We start with a nanobody, a single-domain antibody fragment, sitting on a DUF960 domain-containing protein, a family whose name simply marks it as a domain of unknown function. Everything here is modelled: both the structures and the direction of each binding change come from computation, and no measurement has confirmed them.

Here is the target, as the chain was modelled: MINTDMYITKGIQEHFSVPVQQVLWNIVMQREREAKKQGIKPDYLSVFHIRDTENKDEACIKLLQEEPPYSYKYRIKTKETFKKRKVYVIREDRNDIGSSYFVMLLPEEY

And here is the nanobody we begin with, our first template: QVQLVESGGGLVQPGRSLRLSCAASGYTFANAILAWYRQAPGKQRELVASIFRGGSPIYADSVKGRFTISRDNGKNTVYLQMNSLKPEDTAVYYCNVPRKGYWGQGTQVTVSS

Structure prediction before any mutation:
């Protein structure tokens, strides 16, 4: 049975609201589930680009992974502004106990 | 041959502090993610803290605000400063390099009156 824990850094805690953090977590978990159904192991590094759109009640979130290549755009309703922000989510596999944990962090914290 | 050697464990009263150290031979910590885990009797090994190569840390909720992970790449060593120790912190503490699967032998910390 795989146990999955989720952590954030101080930089994430200070710069991103809990609702935004939850959206990013949901996107990562959805990618993990969909890749498993396809027999694919997703890249351990997820790069999120978050930016405002022309609609002030909306933001665009782009998920990028390199190996294997993956890209997906997601639009969310929010009154928050982001300008242009980048966020990493890293998966660490614990093969000895069959579980993983994830860390959400800023690029400069990596 | 890679060896991780923990030190600094012991028996202490509640409210006291300990500082754990883990030094590596045969492996250079400088660009590695480093972690401390602990395992209490009858429980699964759990993450306590991890530190990225640039020094940014994460902590389990149960230790946040009391424990501090740090690294000294020049000494090839990772530390865990444990303040305000509670009986619930009693465990064997292990040093770990997550992406390589390297583990130390562990050091016992016992918090008891």
């Amino acid at each position: 049975m795989i146990n999955t824990d989720m952590y954030i850094t101080k930089g994430i805690q200070e710069h991103f609201s809990v609702p935004v953090q939850q959206v990013l977590w949901n996107i990562v978990m959805q990618r993990e589930r969909e890749a498993k159904k396809q027999g694919i192991k997703p890249d351990y590094l997820s790069v999120f680009h978050i930016r405002d759109t022309e609609n002030k009640d909306e933001a665009c979130i782009k998920l990028l992974q390199e190996e294997p290549p993956y890209s997906y755009k997601y639009r969310i309703k929010t009154k928050e502004t982001f300008k242009k922000r980048k966020v990493y989510v890293i998966r660490e596999d614990r093969n000895d106990i069959g579980s993983s944990y994830f860390v959400m962090l800023l690029p400069e914290e990596y | 041959q890679v060896q991780l050697v923990e030190s600094g464990g012991g028996l202490v009263q509640p409210g006291r502090s300990l500082r754990l150290s883990c030094a590596a031979s045969g492996y250079t910590f400088a660009n590695a993610i480093l972690a401390w885990y602990r395992q209490a009797p009858g429980k699964q090994r759990e993450l306590v803290a991890s530190i990225f190569r640039g020094g940014s840390p994460i902590y389990a909720d149960s230790v946040k605000g009391r424990f501090t992970i740090s690294r000294d790449n020049g000494k090839n060593t990772v530390y865990l400063q444990m303040n305000s120790l509670k009986p619930e912190d009693t465990a064997v503490y292990y040093c770990n390099v997550p992406r390589k699967g390297y583990w130390g032998q562990g050091t016992q910390v016992t918090v008891s009156s």

Residue numbers simply count along each chain, so the nanobody's don't follow a standard antibody scheme.

Let's look at how it sits. In the second binding loop, CDR2, the binder's Phe52 lies against the target's Ile90, Val103, Leu105 and Tyr110, a largely greasy patch. Its neighbor Ile58 packs against Tyr7, Thr9 and Val103, Arg53 rests on Tyr110, and Ser56 touches Glu109. From the third loop, CDR3, Arg99 reaches over to pack on Tyr44 and form a salt bridge with Glu92. Two framework residues help: Tyr37 against the target's Arg94, and Leu47 against Tyr7 and Tyr101. So the surface is mixed, with hydrophobic side chains in the middle and charged ones close by. As we go, try to guess each result before you hear it.

The first mutant carries two mutations, Arg53 to Glu and Arg99 to Glu. Computed binding goes down, by a lot, and the template stays as it is. In the template, Arg53 packs on Tyr110 and Arg99 pairs with Glu92. For the mutant, the model can't place either new side chain reliably. A likely reason is charge: Glu at 99 would put a negative group near the negative Glu92. But the two changes come together, so we can't divide the blame.

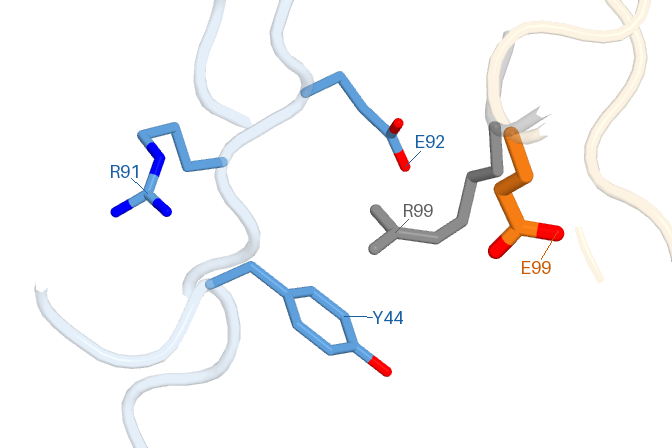
Arg99 to Glu, laid onto the earlier design's pose, with the old side chain in gray, the new one in orange and the target's Tyr44, Arg91 and Glu92 in blue. Each close-up shows one of several predicted models, with close polar atoms joined by dashes; the text follows the consensus of the predictions, so the two can differ.

Next, Ile58 to Val. Computed binding goes down, a plain loss rather than a drastic one, so Ile58 stays. This CDR2 side chain packs on the target's Tyr7, Thr9 and Val103, and the model gives no dependable placement for Val. Val is one carbon smaller, so it probably fills this spot less well.

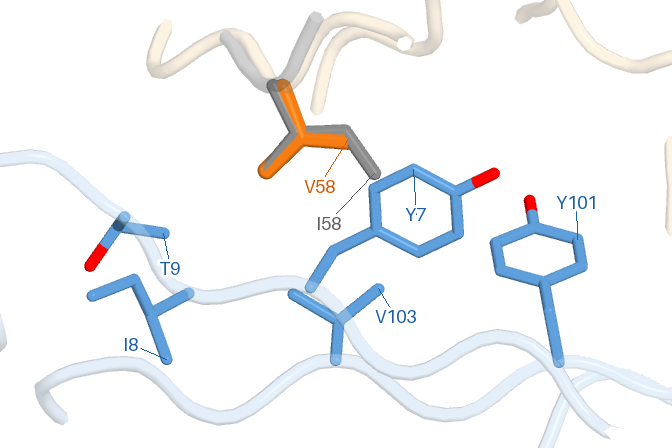
Ile58 to Val, shown with the target's Tyr7, Ile8, Thr9, Tyr101 and Val103.

At the same position, Ile58 to Leu. Down again for computed binding, and much further this time; the template is unchanged. The contacts at stake are the same ones, to Tyr7, Thr9 and Val103, and the mutant's own contacts can't be read with confidence. Leu is as large and as greasy as Ile but branches differently, which suggests that shape matters here as well as size.

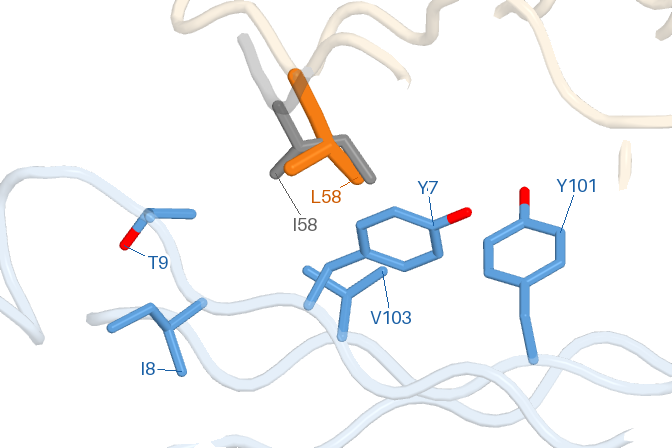
Ile58 to Leu, shown with the target's Tyr7, Ile8, Thr9, Tyr101 and Val103.

Now Ser56 to Asn, also in CDR2. This mutant loses computed binding, plainly, and we keep Ser56. Ser is a small side chain resting on the target's Glu109. Asn is also polar but bulkier, and the model is unsure where it goes. Perhaps the extra size is poorly tolerated here.

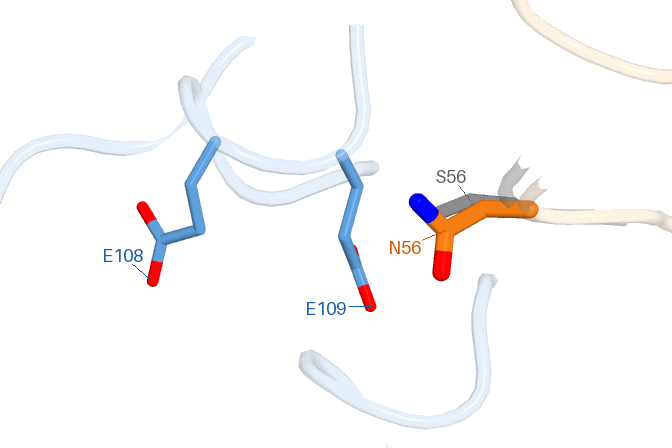
Ser56 to Asn, shown with the target's Glu108 and Glu109.

Phe52 to Arg is next. Computed binding falls sharply, and the template holds. Phe52 is the aromatic ring lying on Ile90, Val103, Leu105 and Tyr110, and none of that packing can be confirmed for the mutant. The probable problem is a charged side chain replacing a greasy one against a mostly hydrophobic patch.

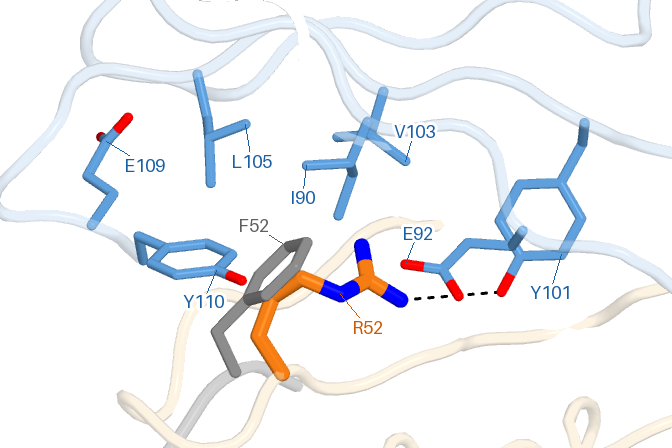
Phe52 to Arg, shown with the target's Ile90, Glu92, Tyr101, Val103, Leu105, Glu109 and Tyr110.

One residue along, Arg53 to Asn. Again there is a large drop in computed binding, and Arg53 remains. Arg53 packs on the target's Tyr110, while Asn has no placement we can trust. Asn is shorter and uncharged, so it may not cover Tyr110 as the long Arg does. Still, one lost contact looks like a thin explanation for so large a fall.

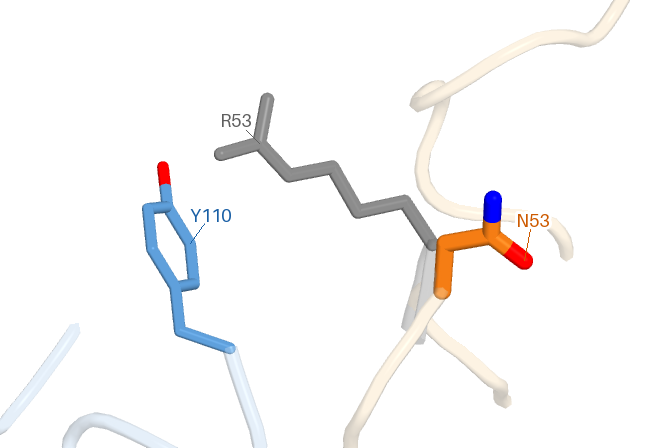
Arg53 to Asn, laid onto the earlier design's pose, shown with the target's Tyr110.

Over to CDR3, with Arg99 to Pro. Computed binding goes far down, and the template is kept. Arg99 holds the salt bridge to Glu92 and packs on Tyr44. Pro has no charge, so it can't replace that salt bridge, which is the likeliest source of the loss.

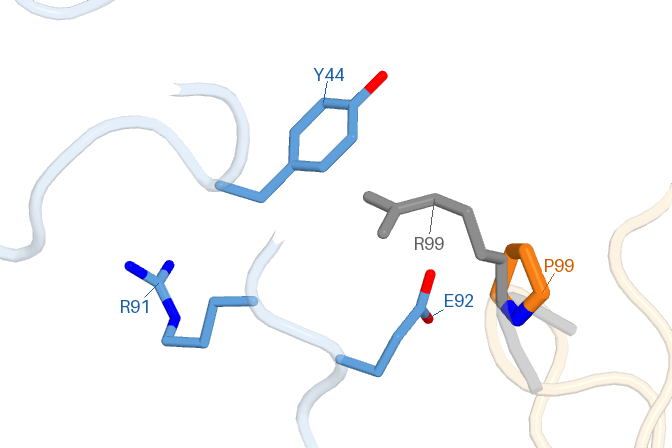
Arg99 to Pro, shown with the target's Tyr44, Arg91 and Glu92.

Same position, Arg99 to Phe. This mutant, too, ends up far below the template in computed binding, so Arg99 stays. Phe is large and aromatic, and you might expect it to pack on Tyr44, but the model offers no reliable pose to show that. What Phe surely lacks is the positive charge facing Glu92, and that seems to be what counts.

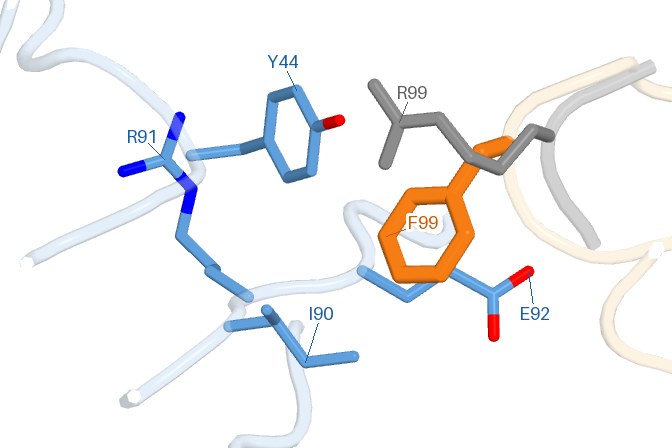
Arg99 to Phe, shown with the target's Tyr44, Ile90, Arg91 and Glu92.

Next door, Pro98 to Gln. Computed binding goes up, and this mutant becomes the template. Pro98 only grazes the target's Glu92 and Tyr101. Gln98 packs on Glu92 and hydrogen-bonds to Arg94 and Tyr101. The inference is simple: a polar side chain can hydrogen-bond with these polar neighbors, and Pro's side chain cannot.

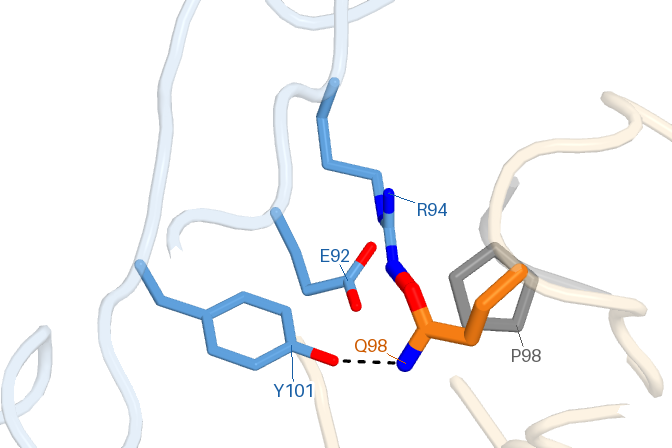
Pro98 to Gln, shown with the target's Glu92, Arg94 and Tyr101.

On the template with Gln98, we try Phe52 to Tyr. Up goes computed binding once more, and Tyr52 is carried forward. The ring still packs on Val103, Leu105 and Tyr110, and although the contact with Ile90 drops out, a hydrogen bond to Glu92 appears. Elsewhere, Arg99 gains a hydrogen bond to Tyr110, while Gln98 no longer packs on Glu92. Tyr is essentially Phe plus a hydroxyl, so it probably helps by keeping the aromatic packing and adding a polar partner for Glu92.

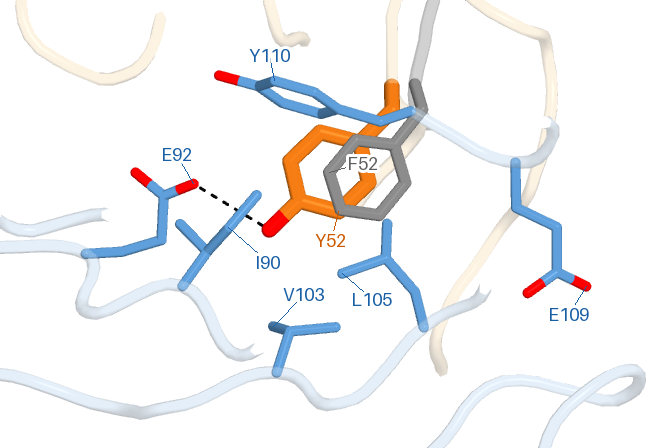
Phe52 to Tyr, shown with the target's Ile90, Glu92, Val103, Leu105, Glu109 and Tyr110.

Then a double mutant in CDR2: Gly54 to Tyr with Pro57 to Gly. Computed binding rises, and both mutations enter the template. Gly54 has only slight contact with Glu109 and Tyr110, whereas Tyr54 packs on Tyr110. Position 57 brushes Thr9 before and after. Around them, Ile58 packs on Thr9, and the binder's Trp103 loses its packing on Asp96. The new aromatic surface at 54 is the visible gain, but the mutations were never separated, so Gly57 may contribute too.

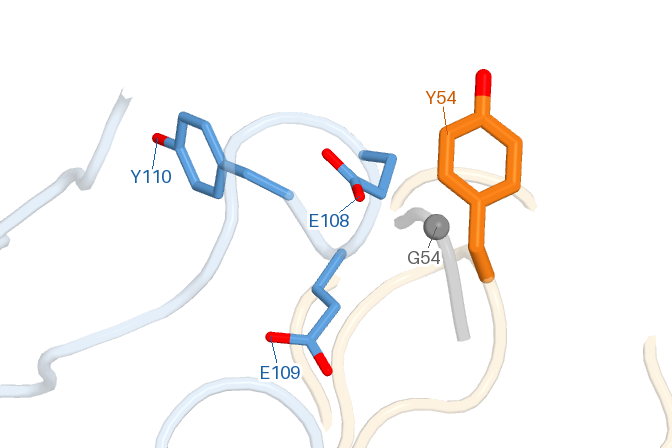
Gly54 to Tyr, shown with the target's Glu108, Glu109 and Tyr110.

Ala30 to Ser takes us to the first loop, CDR1. Computed binding stays level, and the template keeps Ala30. Neither side chain has a steady contact with the target, so a small change in polarity here probably has little to act on.

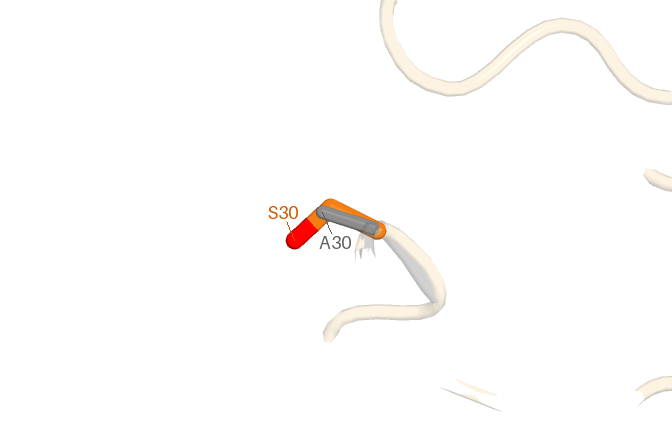
Ala30 to Ser, with no target residue close enough to be drawn.

Back in CDR3, Arg99 to Phe on the current template. Computed binding drops heavily, and Arg99 stays. By now Arg99 has both its salt bridge to Glu92 and a hydrogen bond to Tyr110, and the mutant's contacts can't be resolved with confidence. Phe's side chain can form neither interaction, which would fit the loss.

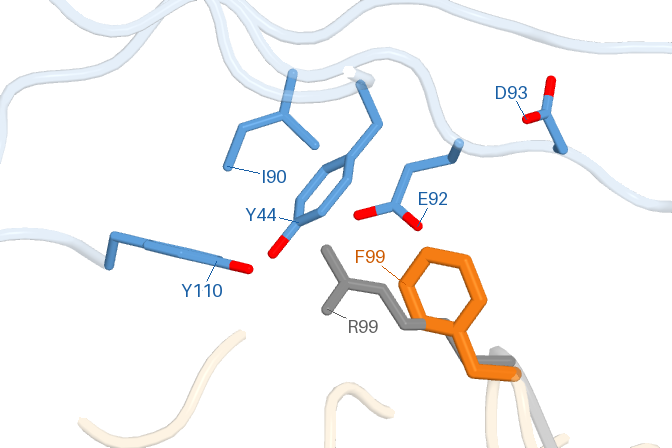
Arg99 to Phe, laid onto the earlier design's pose, shown with the target's Tyr44, Ile90, Glu92, Asp93 and Tyr110.

At position 56, Ser56 to Gly. Computed binding improves, and Gly56 joins the template. The Ser side chain's packing on Glu109 is replaced by a hydrogen bond between the two backbones, Gly56 to Glu109. Tyr52 now also packs on Glu92, and Tyr54 on Glu109. There is a cost: Ile58 gives up Thr9, and Gln98 stops packing on Tyr101. Perhaps having no side chain at 56 lets the loop settle closer.

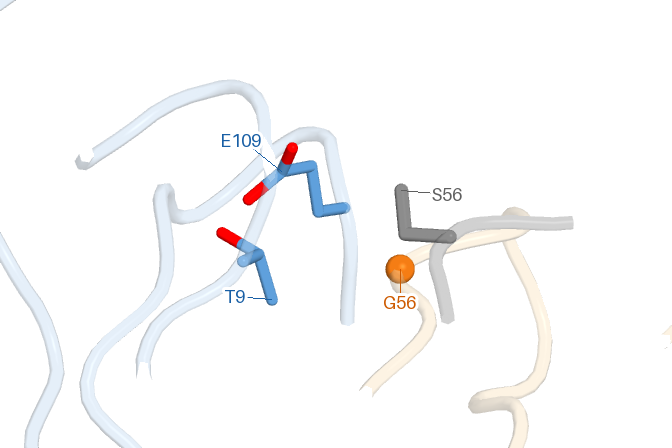
Ser56 to Gly, shown with the target's Thr9 and Glu109.

From there, Gly56 to Asn. Computed binding goes down a long way, and Gly56 remains. Asn does make contacts of its own: its side chain hydrogen-bonds to the backbone of Glu109 and packs on that residue. But the backbone-to-backbone hydrogen bond is gone, and so are Tyr52's packing on Glu92 and Tyr54's on Glu109. The added bulk may be disturbing its neighbors, so a new hydrogen bond doesn't guarantee a net gain.

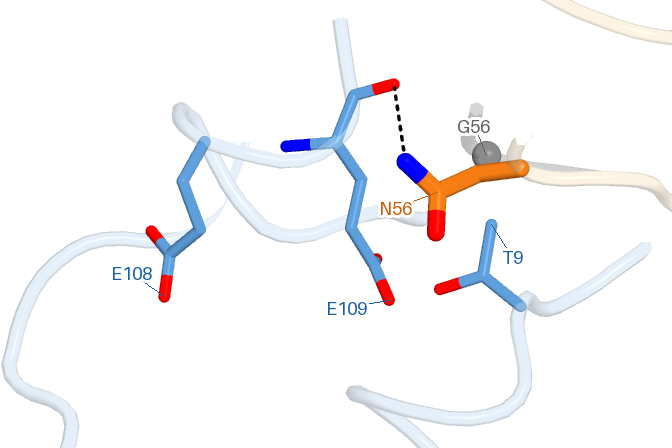
Gly56 to Asn, shown with the target's Thr9, Glu108 and Glu109.

Then Gly101 to Tyr, in CDR3. Computed binding falls steeply, and the template keeps Gly101. Gly101 has only a glancing contact with Asp96, and Tyr101 of the mutant has no trustworthy placement. The contacts don't explain this result; a large ring where there was no side chain may simply not fit.

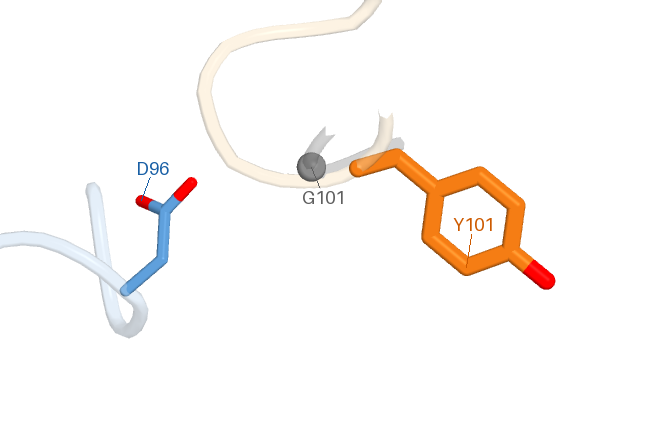
Gly101 to Tyr, laid onto the earlier design's pose, shown with the target's Asp96.

That is the last mutant, and the template we're left with is the best design of the run. It carries Tyr52, Tyr54, Gly56, Gly57 and Gln98, and its computed binding is far above the starting design's: QVQLVESGGGLVQPGRSLRLSCAASGYTFANAILAWYRQAPGKQRELVASIYRYGGGIYADSVKGRFTISRDNGKNTVYLQMNSLKPEDTAVYYCNVQRKGYWGQGTQVTVSS

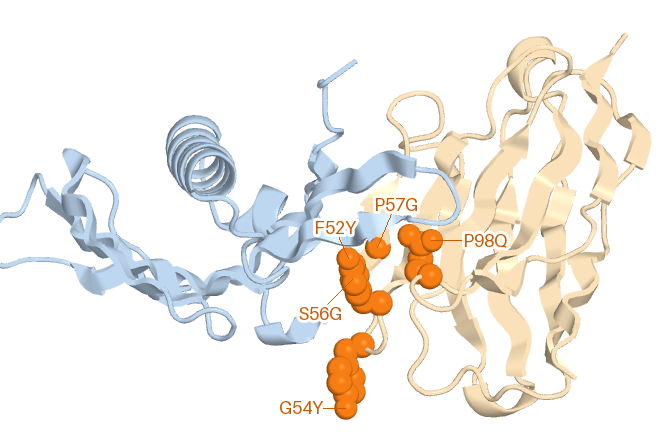
The whole final complex, with the target in pale blue, the binder in pale orange, and the side chains that differ from the start as orange spheres.

So what does this target want from a binder, as far as the predictions go?

At the center they favor an aromatic residue at 52, and Tyr over Phe: it packs on Val103, Leu105 and Tyr110 while hydrogen-bonding to Glu92. Arg is strongly disfavored there. Beside it, position 58 wants Ile, since both Val and Leu lose out. In the final model, Ile58 packs on Tyr7, Tyr101 and Val103, next to Leu47 on Tyr7 and Tyr101.

At 99, they favor keeping Arg, for its salt bridge to Glu92 and its hydrogen bond to Tyr110. Pro and Phe both cost a great deal; Glu did too, though only alongside a change at 53. Next to it, a polar Gln at 98 is preferred to Pro, and its hydrogen bond to Tyr101 remains in the final model.

Facing Glu109, position 56 favors the smallest option: Gly beats Ser, and Asn loses against either. Tyr at 54 looks useful, packing on Glu109 and Tyr110, but it arrived with Gly57, so its share is uncertain. At 53, Arg is favored over Asn, although it isn't among the main contacts of the final model, so the reason stays open.

At the edge, the framework residues Tyr37 and Trp103 hydrogen-bond to Arg94 and Asp96, and both pack on Ile97. No mutation tested them, so we know where they sit, not how much they matter. Nearby, the predictions advise against a bulky Tyr at 101.

In short, the predictions favor aromatic and greasy side chains on the hydrophobic strands, a positive charge for Glu92, and very little bulk where the loop runs past Glu109. Whether any of these nanobodies really binds is still a question for the bench.